# Designing a minibinder against a bacterial DUF4255 protein

How does a small helical protein hold on to a surface that mixes oily side chains with charges of both signs? This site on a bacterial DUF4255 domain-containing protein poses that problem. Its strands expose nonpolar and aromatic groups, with lysines, arginines and acids among and around them. Covering the nonpolar groups is generally favorable, but stripping water from a charge is costly unless a partner replaces it.

Target sequence: MTPLDLLEALKAYCEEITKDMRLLVRVQKNSTQAAERPPAVFVGNLPDKESEKKAAPYILLKLLTGKDDNEESICRVRIICVTFSEDKQENYIQCLNLLTRIKTKLLEDVVVDSRFSCQKPIEFIVYDDDLEVYQIGEIMTIWEMQQVERDVRKYLT

Starting binder, 64 residues: HSSGPYSEEAQRVRESIKQAYHRSVADAIKNSDDRDELEDALDEAKNDFPDPELYLRVKERLAQ

Structure prediction before any mutation:
Amino acid sequence: MTPLDLLEALKAYCEEITKDMRLLVRVQKNSTQAAERPPAVFVGNLPDKESEKKAAPYILLKLLTGKDDNEESICRVRIICVTFSEDKQENYIQCLNLLTRIKTKLLEDVVVDSRFSCQKPIEFIVYDDDLEVYQIGEIMTIWEMQQVERDVRKYLT
Amino acid sequence: HSSGPYSEEAQRVRESIKQAYHRSVADAIKNSDDRDELEDALDEAKNDFPDPELYLRVKERLAQ
């Protein structure tokens, strides 16, 4: 199992648990587009097009570290959430709701894709921002991967 | 640099959003003849990510 397998599983998981959420979208004056949608979910980086202001609301999954040792295999993944509203209080609430949905579902389910176990603690922050219409928050998660079960000591005799 | 309240990853996201706004407003100044688009750009340069230079440039386009 690879860290990329984890990120792809998390993408699908985040899409599923948020598919019923209606988060505000920036709508241009000329548009009749819907002003709400579920958050988009991205792995790694936004493409240049998706880093435009209309990419929000979104969830961005970033691998920070991976560690294999004799006892465990662990990945740390930062889940960054960005929401939009022209009302700062509404935006803060939207971002908190999105972060809380993800955190609560991870605490309830624990295991994603039958393979990846979300460890405690799950820490999150809603940033004190200086952005006018965007709110950023994040969740730090720690994932136990399946260890490679190979007992080297059996080969040393 | 002093670390702000943002993690390094969150700071990169914050900067990406700022750059997208700057590009959007700059593009409207250069390419748009639609007053509604220019009014959107004016609000963005004033309120969303304040930029006095771009604000003035959009205001000049609207006065024409």

All structures and outcomes here are a computer model's predictions, and none is an experimental measurement. Each variant is compared with the parent sequence, meaning the best design so far. Changes are always in the binder.

## Proline 5 to leucine, tyrosine 21 to aspartate, glutamate 37 to tyrosine

Pro5 grazes the target's Tyr127, and Glu37 has no consistent contact. Tyr21 rests against the target's Lys53 and Tyr134, hydrogen bonding to the latter. What happens when all three change?

Result: The variant ranks lower, and the model cannot place it confidently. Putting a charge where a ring met the target may be costly, but the three effects cannot be separated.

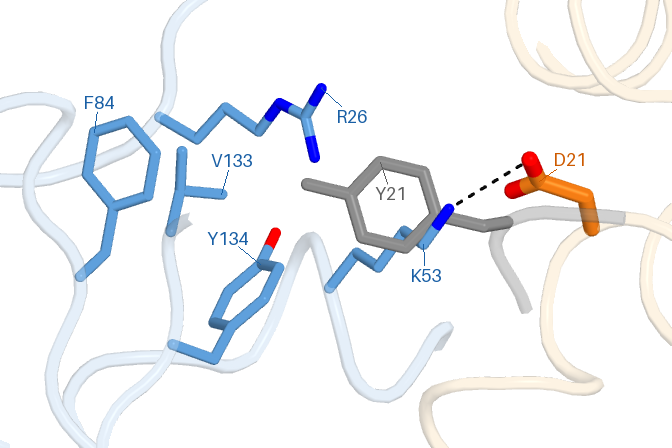
Tyrosine 21 (old side chain, gray) to aspartate (new, orange), with target residues including Arg26, Lys53 and Tyr134 in blue. Here and below, any dashes link polar atoms that lie close in one sampled model; the text goes by what most predictions agree on, which may be fewer bonds.

## Alanine 20 to aspartate

Ala20, in the binder's first helix, touches the target's Glu52. How does an acid fare beside another acid?

Result: The ranking is about the same. Asp20 sits against Glu52 despite their like charges, and the binder's Phe49 loses contact with target Leu131. Nearby target lysines may offset the repulsion.

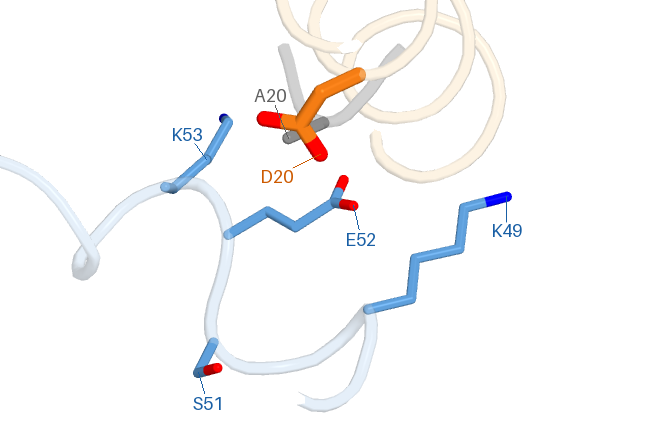
Alanine 20 to aspartate, with target Lys49, Glu52 and Lys53.

## Glutamate 9 to isoleucine

Glu9, early in the first helix, lies against the target's Lys62, Leu64 and Arg78, forming a salt bridge with the arginine. What does a nonpolar side chain do here?

Result: Predicted binding is essentially unchanged. Ile9 touches Lys62, Arg78 and now Ile80 of the target, so nonpolar contact may compensate for the missing bridge.

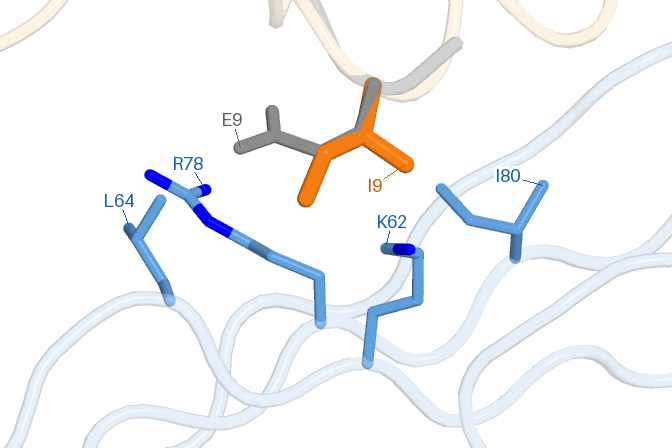
Glutamate 9 to isoleucine, with target Lys62, Leu64, Arg78 and Ile80.

## Aspartate 48 to glutamate

Asp48, in the second helix, forms a salt bridge with the target's Arg26 and touches its Val133. Does one extra methylene matter?

Result: The variant comes out ahead in the prediction and becomes the parent sequence. Glu48 keeps both contacts, while the binder's Asp40 loses a hydrogen bond to the backbone of target Lys29. The contacts do not explain the gain, though longer reach and glutamate's greater helix preference could contribute.

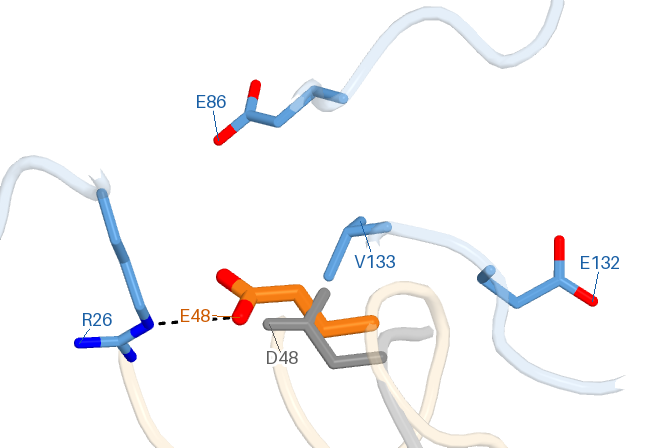
Aspartate 48 to glutamate, with target Arg26 and Val133.

## Arginine 23 to isoleucine

Arg23, in the first helix, only brushes the target's Lys49 and Glu52. What follows from removing its charge?

Result: The two designs are about level. Ile23 makes no consistent contact, which suggests that this position contributes little.

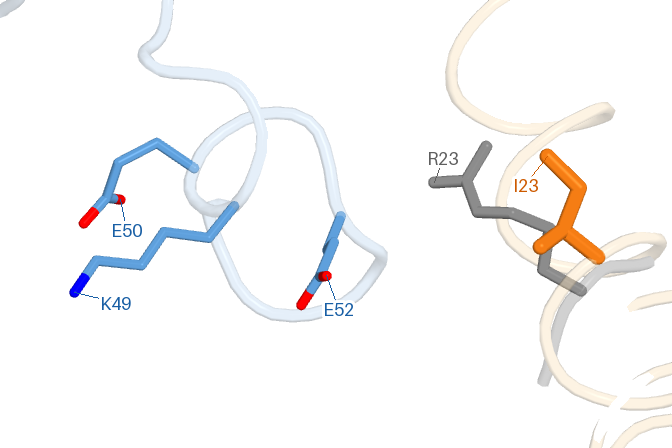
Arginine 23 to isoleucine, with target Lys49, Glu50 and Glu52.

## Serine 16 to glycine

Ser16, midway along the first helix, hydrogen bonds to the target's Glu52. What if it has no side chain?

Result: The modelled interaction gets stronger, and the change is kept. Gly16 only grazes Glu52. Losing a hydrogen bond does not explain a gain, and glycine usually destabilizes helices, but the extra room may let the surfaces settle together.

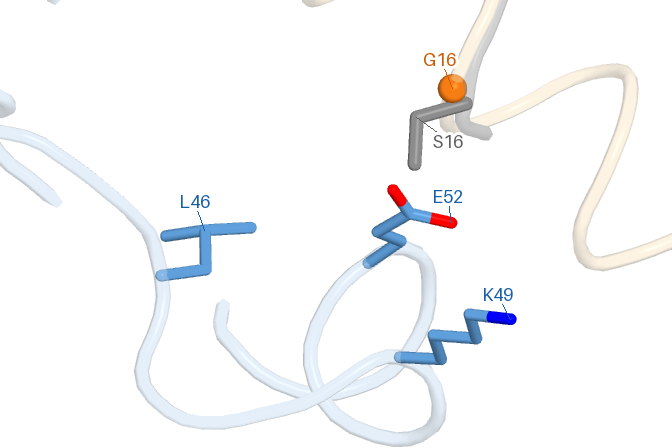
Serine 16 to glycine, with target Leu46, Lys49 and Glu52.

## Alanine 20 to methionine

In the current parent sequence, Ala20 lightly touches the target's Glu52 and Lys53. How does a long, flexible side chain compare?

Result: The variant is far inferior by the score, with no reliable binding arrangement. Since the shorter aspartate is tolerated, methionine is probably too bulky or too oily for this polar spot.

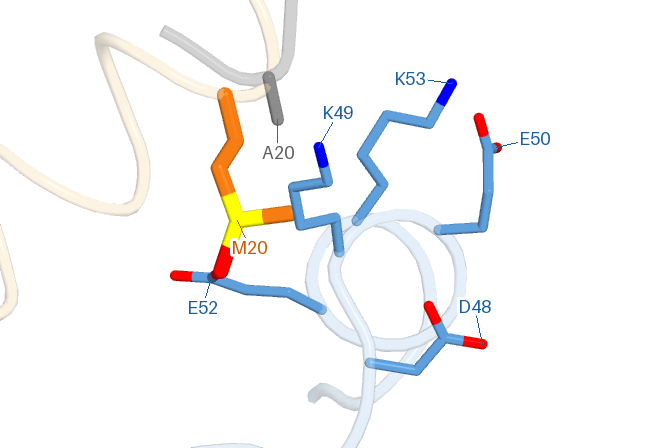
Alanine 20 to methionine, with target Lys49, Glu50, Glu52 and Lys53.

## Glycine 4 to methionine

Gly4, in the binder's N-terminal loop, has no regular partner on the target. What does methionine do at this position?

Result: Predicted binding is stronger, so Met4 joins the parent sequence. It lies against the target's Ile125, although the binder's Lys18 loses contact with target Leu131. Covering an additional nonpolar side chain is the likely benefit.

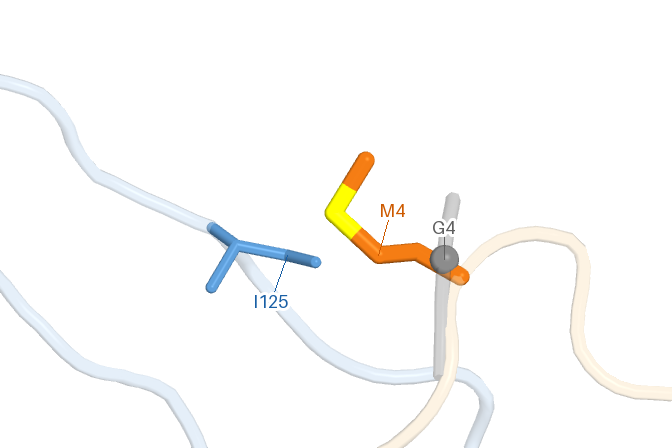
Glycine 4 to methionine, with target Ile125.

## Glutamate 48 to methionine

Glu48 pairs with the target's Arg26 and touches its Val133. How does an uncharged side chain of similar length perform?

Result: This variant comes out behind in the prediction. Met48 touches both residues but cannot form the salt bridge. The binder's Tyr21 gains a hydrogen bond to Arg26 and its Glu44 gains contact there, apparently without making up for the lost charge pair.

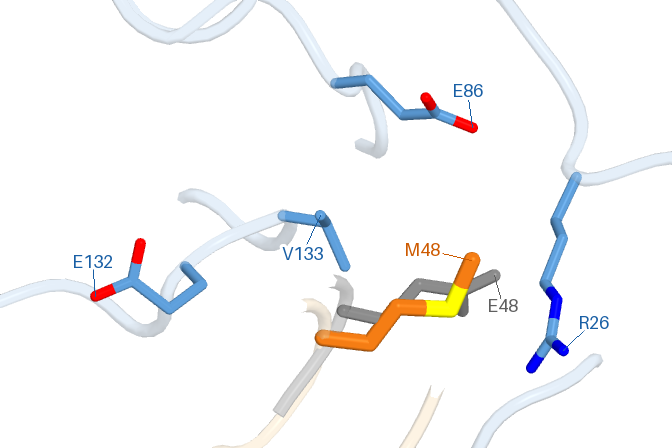
Glutamate 48 to methionine, with target Arg26 and Val133.

## Serine 3 to arginine

Ser3, near the binder's N-terminus, skims the target's Asp128. What is the effect of offering that acid a positive charge?

Result: The ranking hardly moves. Arg3 rests against Asp128 without forming a salt bridge, perhaps because this end of the chain is mobile and exposed to water.

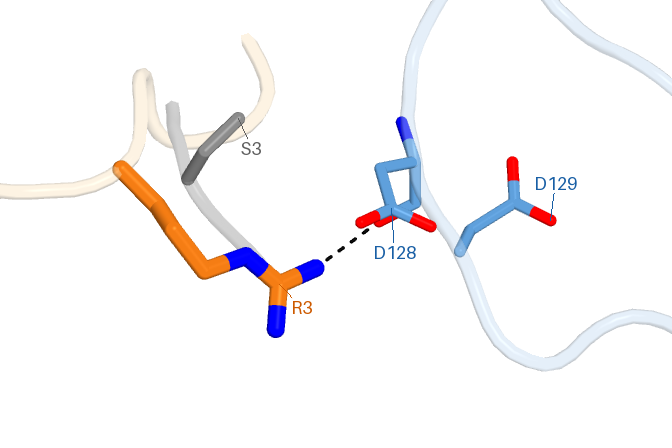
Serine 3 to arginine, with target Asp128 and Asp129.

## Proline 50 to glutamate

Pro50, in the loop after the second helix, sits against the target's Glu132. What happens with glutamate in its place?

Result: The modelled interaction gets much weaker. Glu50 of the binder has no steady contact, although its Lys18 gains a salt bridge to target Asp130 and touches Leu131. Repulsion from Glu132, loss of proline's rigidity, or both may be responsible.

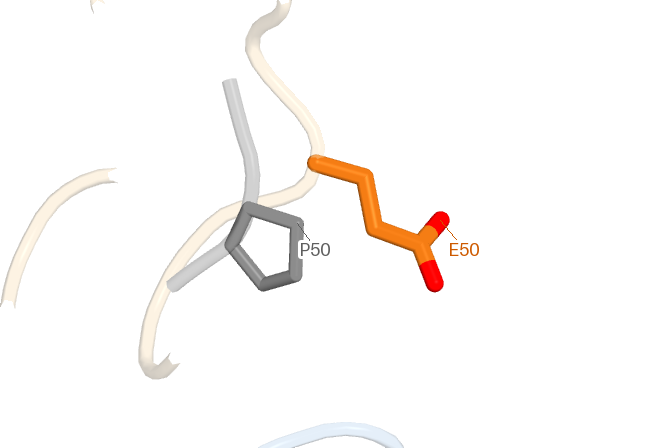
Proline 50 to glutamate, with the old binder overlaid on the new pose and no target residue near enough to draw.

## Valine 13 to glutamate

Val13, in the first helix, meets Ile80 on a target strand. How does a charge fare here?

Result: The variant ranks far lower and has no confident placement. The likely cause is a carboxylate pressed against a nonpolar surface, giving up water without gaining a partner.

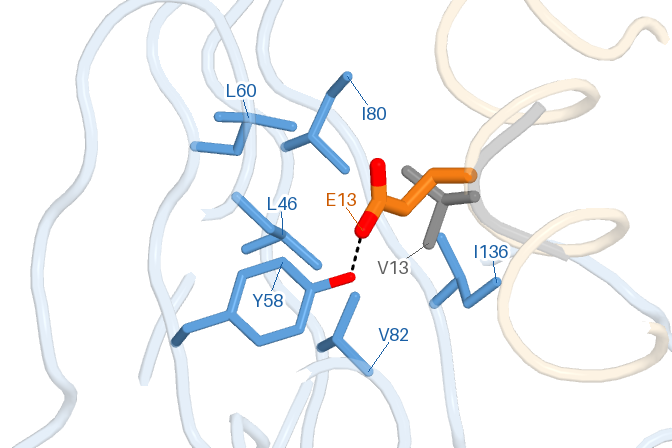
Valine 13 to glutamate, with target Leu60, Ile80, Val82 and Ile136.

## Alanine 10 to valine, arginine 23 to histidine, glutamate 48 to leucine

Ala10 touches the target's Tyr127, and Arg23 now forms a salt bridge with its Glu52. Glu48 still contacts target Arg26 and Val133. What do these changes do together?

Result: Predicted binding is much weaker. Val10 touches the target's Ile80, Tyr127 and Ile136, and Leu48 its Arg26, Glu86 and Val133. However, both salt bridges disappear, His23 has no steady partner, and the binder's Met4 leaves target Ile125. Losing the acid at 48 probably contributes, as with methionine, but no single change can be blamed.

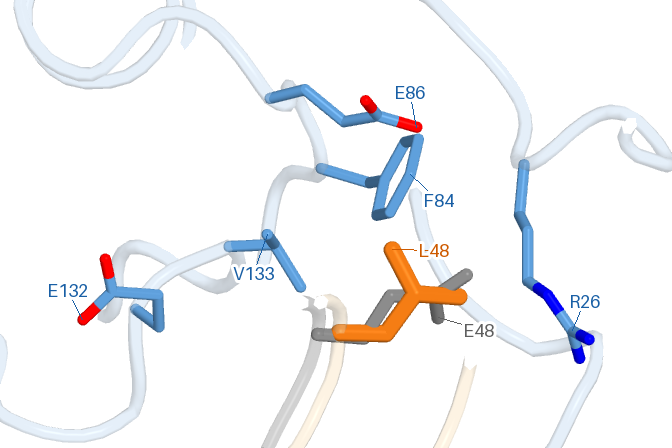
Glutamate 48 to leucine, with target Arg26, Glu86 and Val133.

## Glutamate 9 to aspartate, alanine 20 to serine, tyrosine 21 to valine

Glu9 bridges to the target's Arg78 and touches Lys62 and Leu64. Ala20 and Tyr21 both meet target Lys53, and Tyr21 also hydrogen bonds to Tyr134. How does this combination compare?

Result: It is far superior by the score, and all three changes enter the parent sequence. Asp9 retains the salt bridge, Val21 touches Lys53, and Ser20 hydrogen bonds to the backbone of target Glu50 and Lys53. The binder's Phe49 now reaches target Tyr134 and its Asp36 hydrogen bonds to target Asn30, while Pro50 leaves Glu132. A closer fit with new hydrogen bonds is plausible, though the credit belongs to the set.

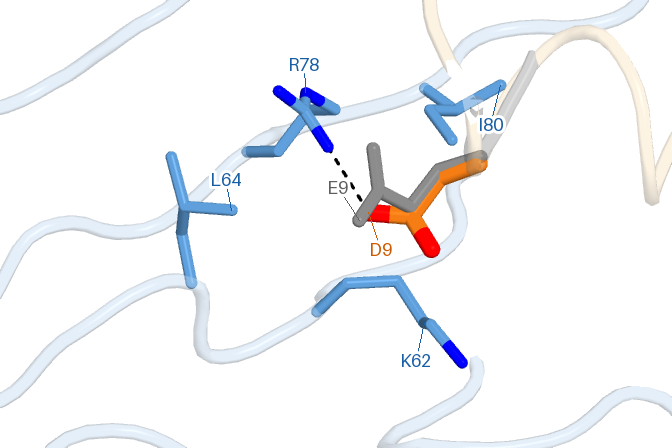
Glutamate 9 to aspartate, with target Lys62, Leu64 and Arg78.

## Tyrosine 6 to serine, serine 7 to arginine, aspartate 9 to isoleucine

Tyr6 lies against the target's Tyr127 and Ile136 and hydrogen bonds to Asp130. Ser7 touches target Arg78 and hydrogen bonds to Glu138 and, through the backbone, Tyr127. Asp9 pairs with Arg78. What happens when this stretch is rewritten?

Result: The variant falls far behind in the prediction. Ser6 makes only a backbone hydrogen bond to Tyr127, Arg7 scarcely reaches that residue, and Ile9 trades the salt bridge for contact with Ile80. The binder's Met4, Val13 and Glu48 also lose contacts. Because Ile9 is tolerated in an earlier parent sequence, the two loop changes are the likelier causes.

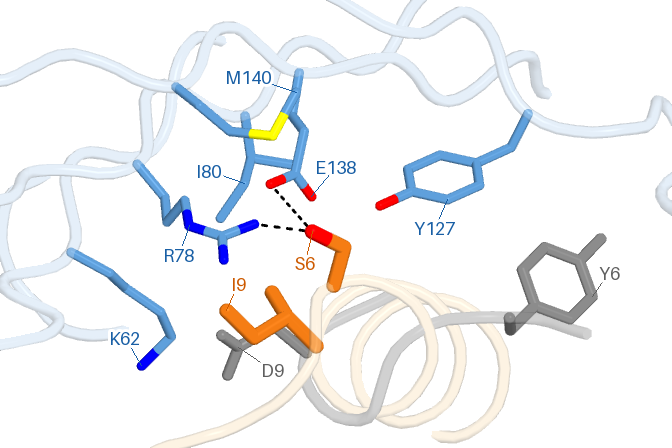
Tyrosine 6 to serine and aspartate 9 to isoleucine, with the old binder overlaid on the new pose and target Arg78, Ile80, Tyr127 and Glu138 shown.

## Serine 20 to leucine

Ser20 touches the target's Glu52 and Lys53 and hydrogen bonds to the backbone of its Glu50 and Lys53. What does leucine do here?

Result: The ranking drops sharply, and the model finds no dependable pose. Leucine's side chain cannot make those bonds and, like methionine, probably crowds the site.

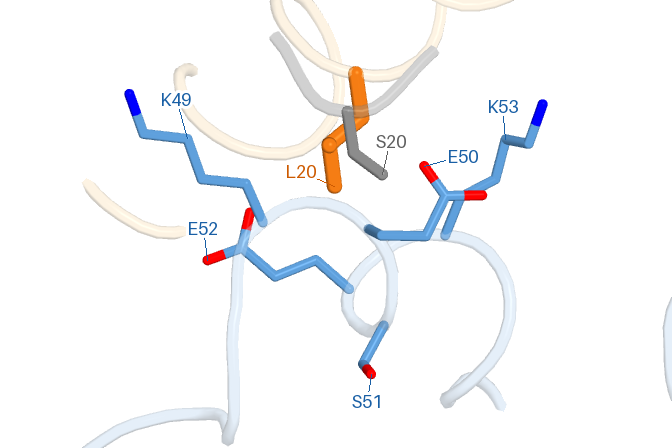
Serine 20 to leucine, with target Glu50, Glu52 and Lys53.

## Glutamate 44 to methionine

Glu44, in the second helix, forms salt bridges with the target's Arg26 and Lys53. How does methionine compare?

Result: The modelled interaction gets far weaker. Met44 merely touches Arg26, the binder's Ser24 loses its hydrogen bond to Lys53, and binder Asp43 comes close to the like-charged target Glu86. The acid seems to organize two positive side chains at once.

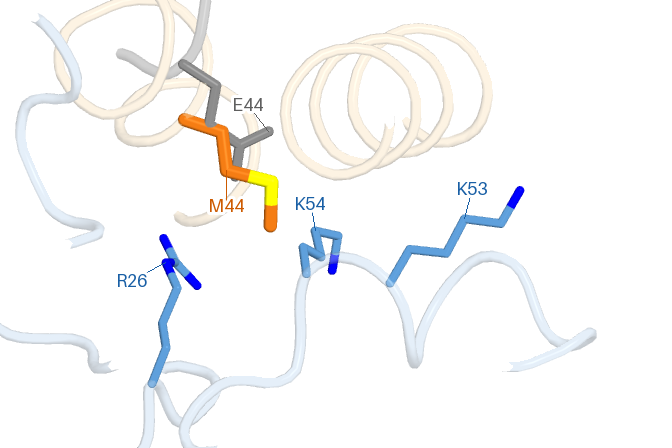
Glutamate 44 to methionine, with target Arg26, Lys53 and Lys54.

## What this target wants from a binder

The best design carries Met4, Asp9, Gly16, Ser20, Val21 and Glu48. It ranks far higher than the start, and its predicted interface is confident.

Final sequence: HSSMPYSEDAQRVREGIKQSVHRSVADAIKNSDDRDELEDALDEAKNEFPDPELYLRVKERLAQ

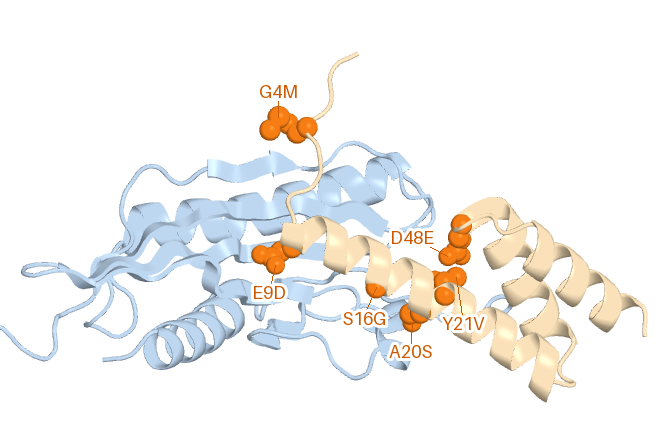
The final complex, with the target in pale blue, the binder in pale orange and side chains that differ from the start as orange spheres.

The predictions favor nonpolar side chains over the target's nonpolar ones: binder Met4 on Ile125 and Val13 on Ile80. Binder Ile17 and Phe49 similarly cover target Tyr134, though neither is varied here. They also favor acids at binder positions 44 and 48 facing target Arg26, with Glu44 reaching Lys53 too. Position 9 accepts either an acid or, in one setting, isoleucine.

Near the target's Glu52 and Lys53, small residues are preferred: glycine at binder position 16, and serine at 20 alongside valine at 21. Tyr6 and Ser7 appear worth keeping as a pair, while positions 3 and 23 look more forgiving.

The predictions argue against bulky nonpolar residues at binder position 20, glutamate at 13 or 50, and nonpolar replacements for the acids at 44 and 48.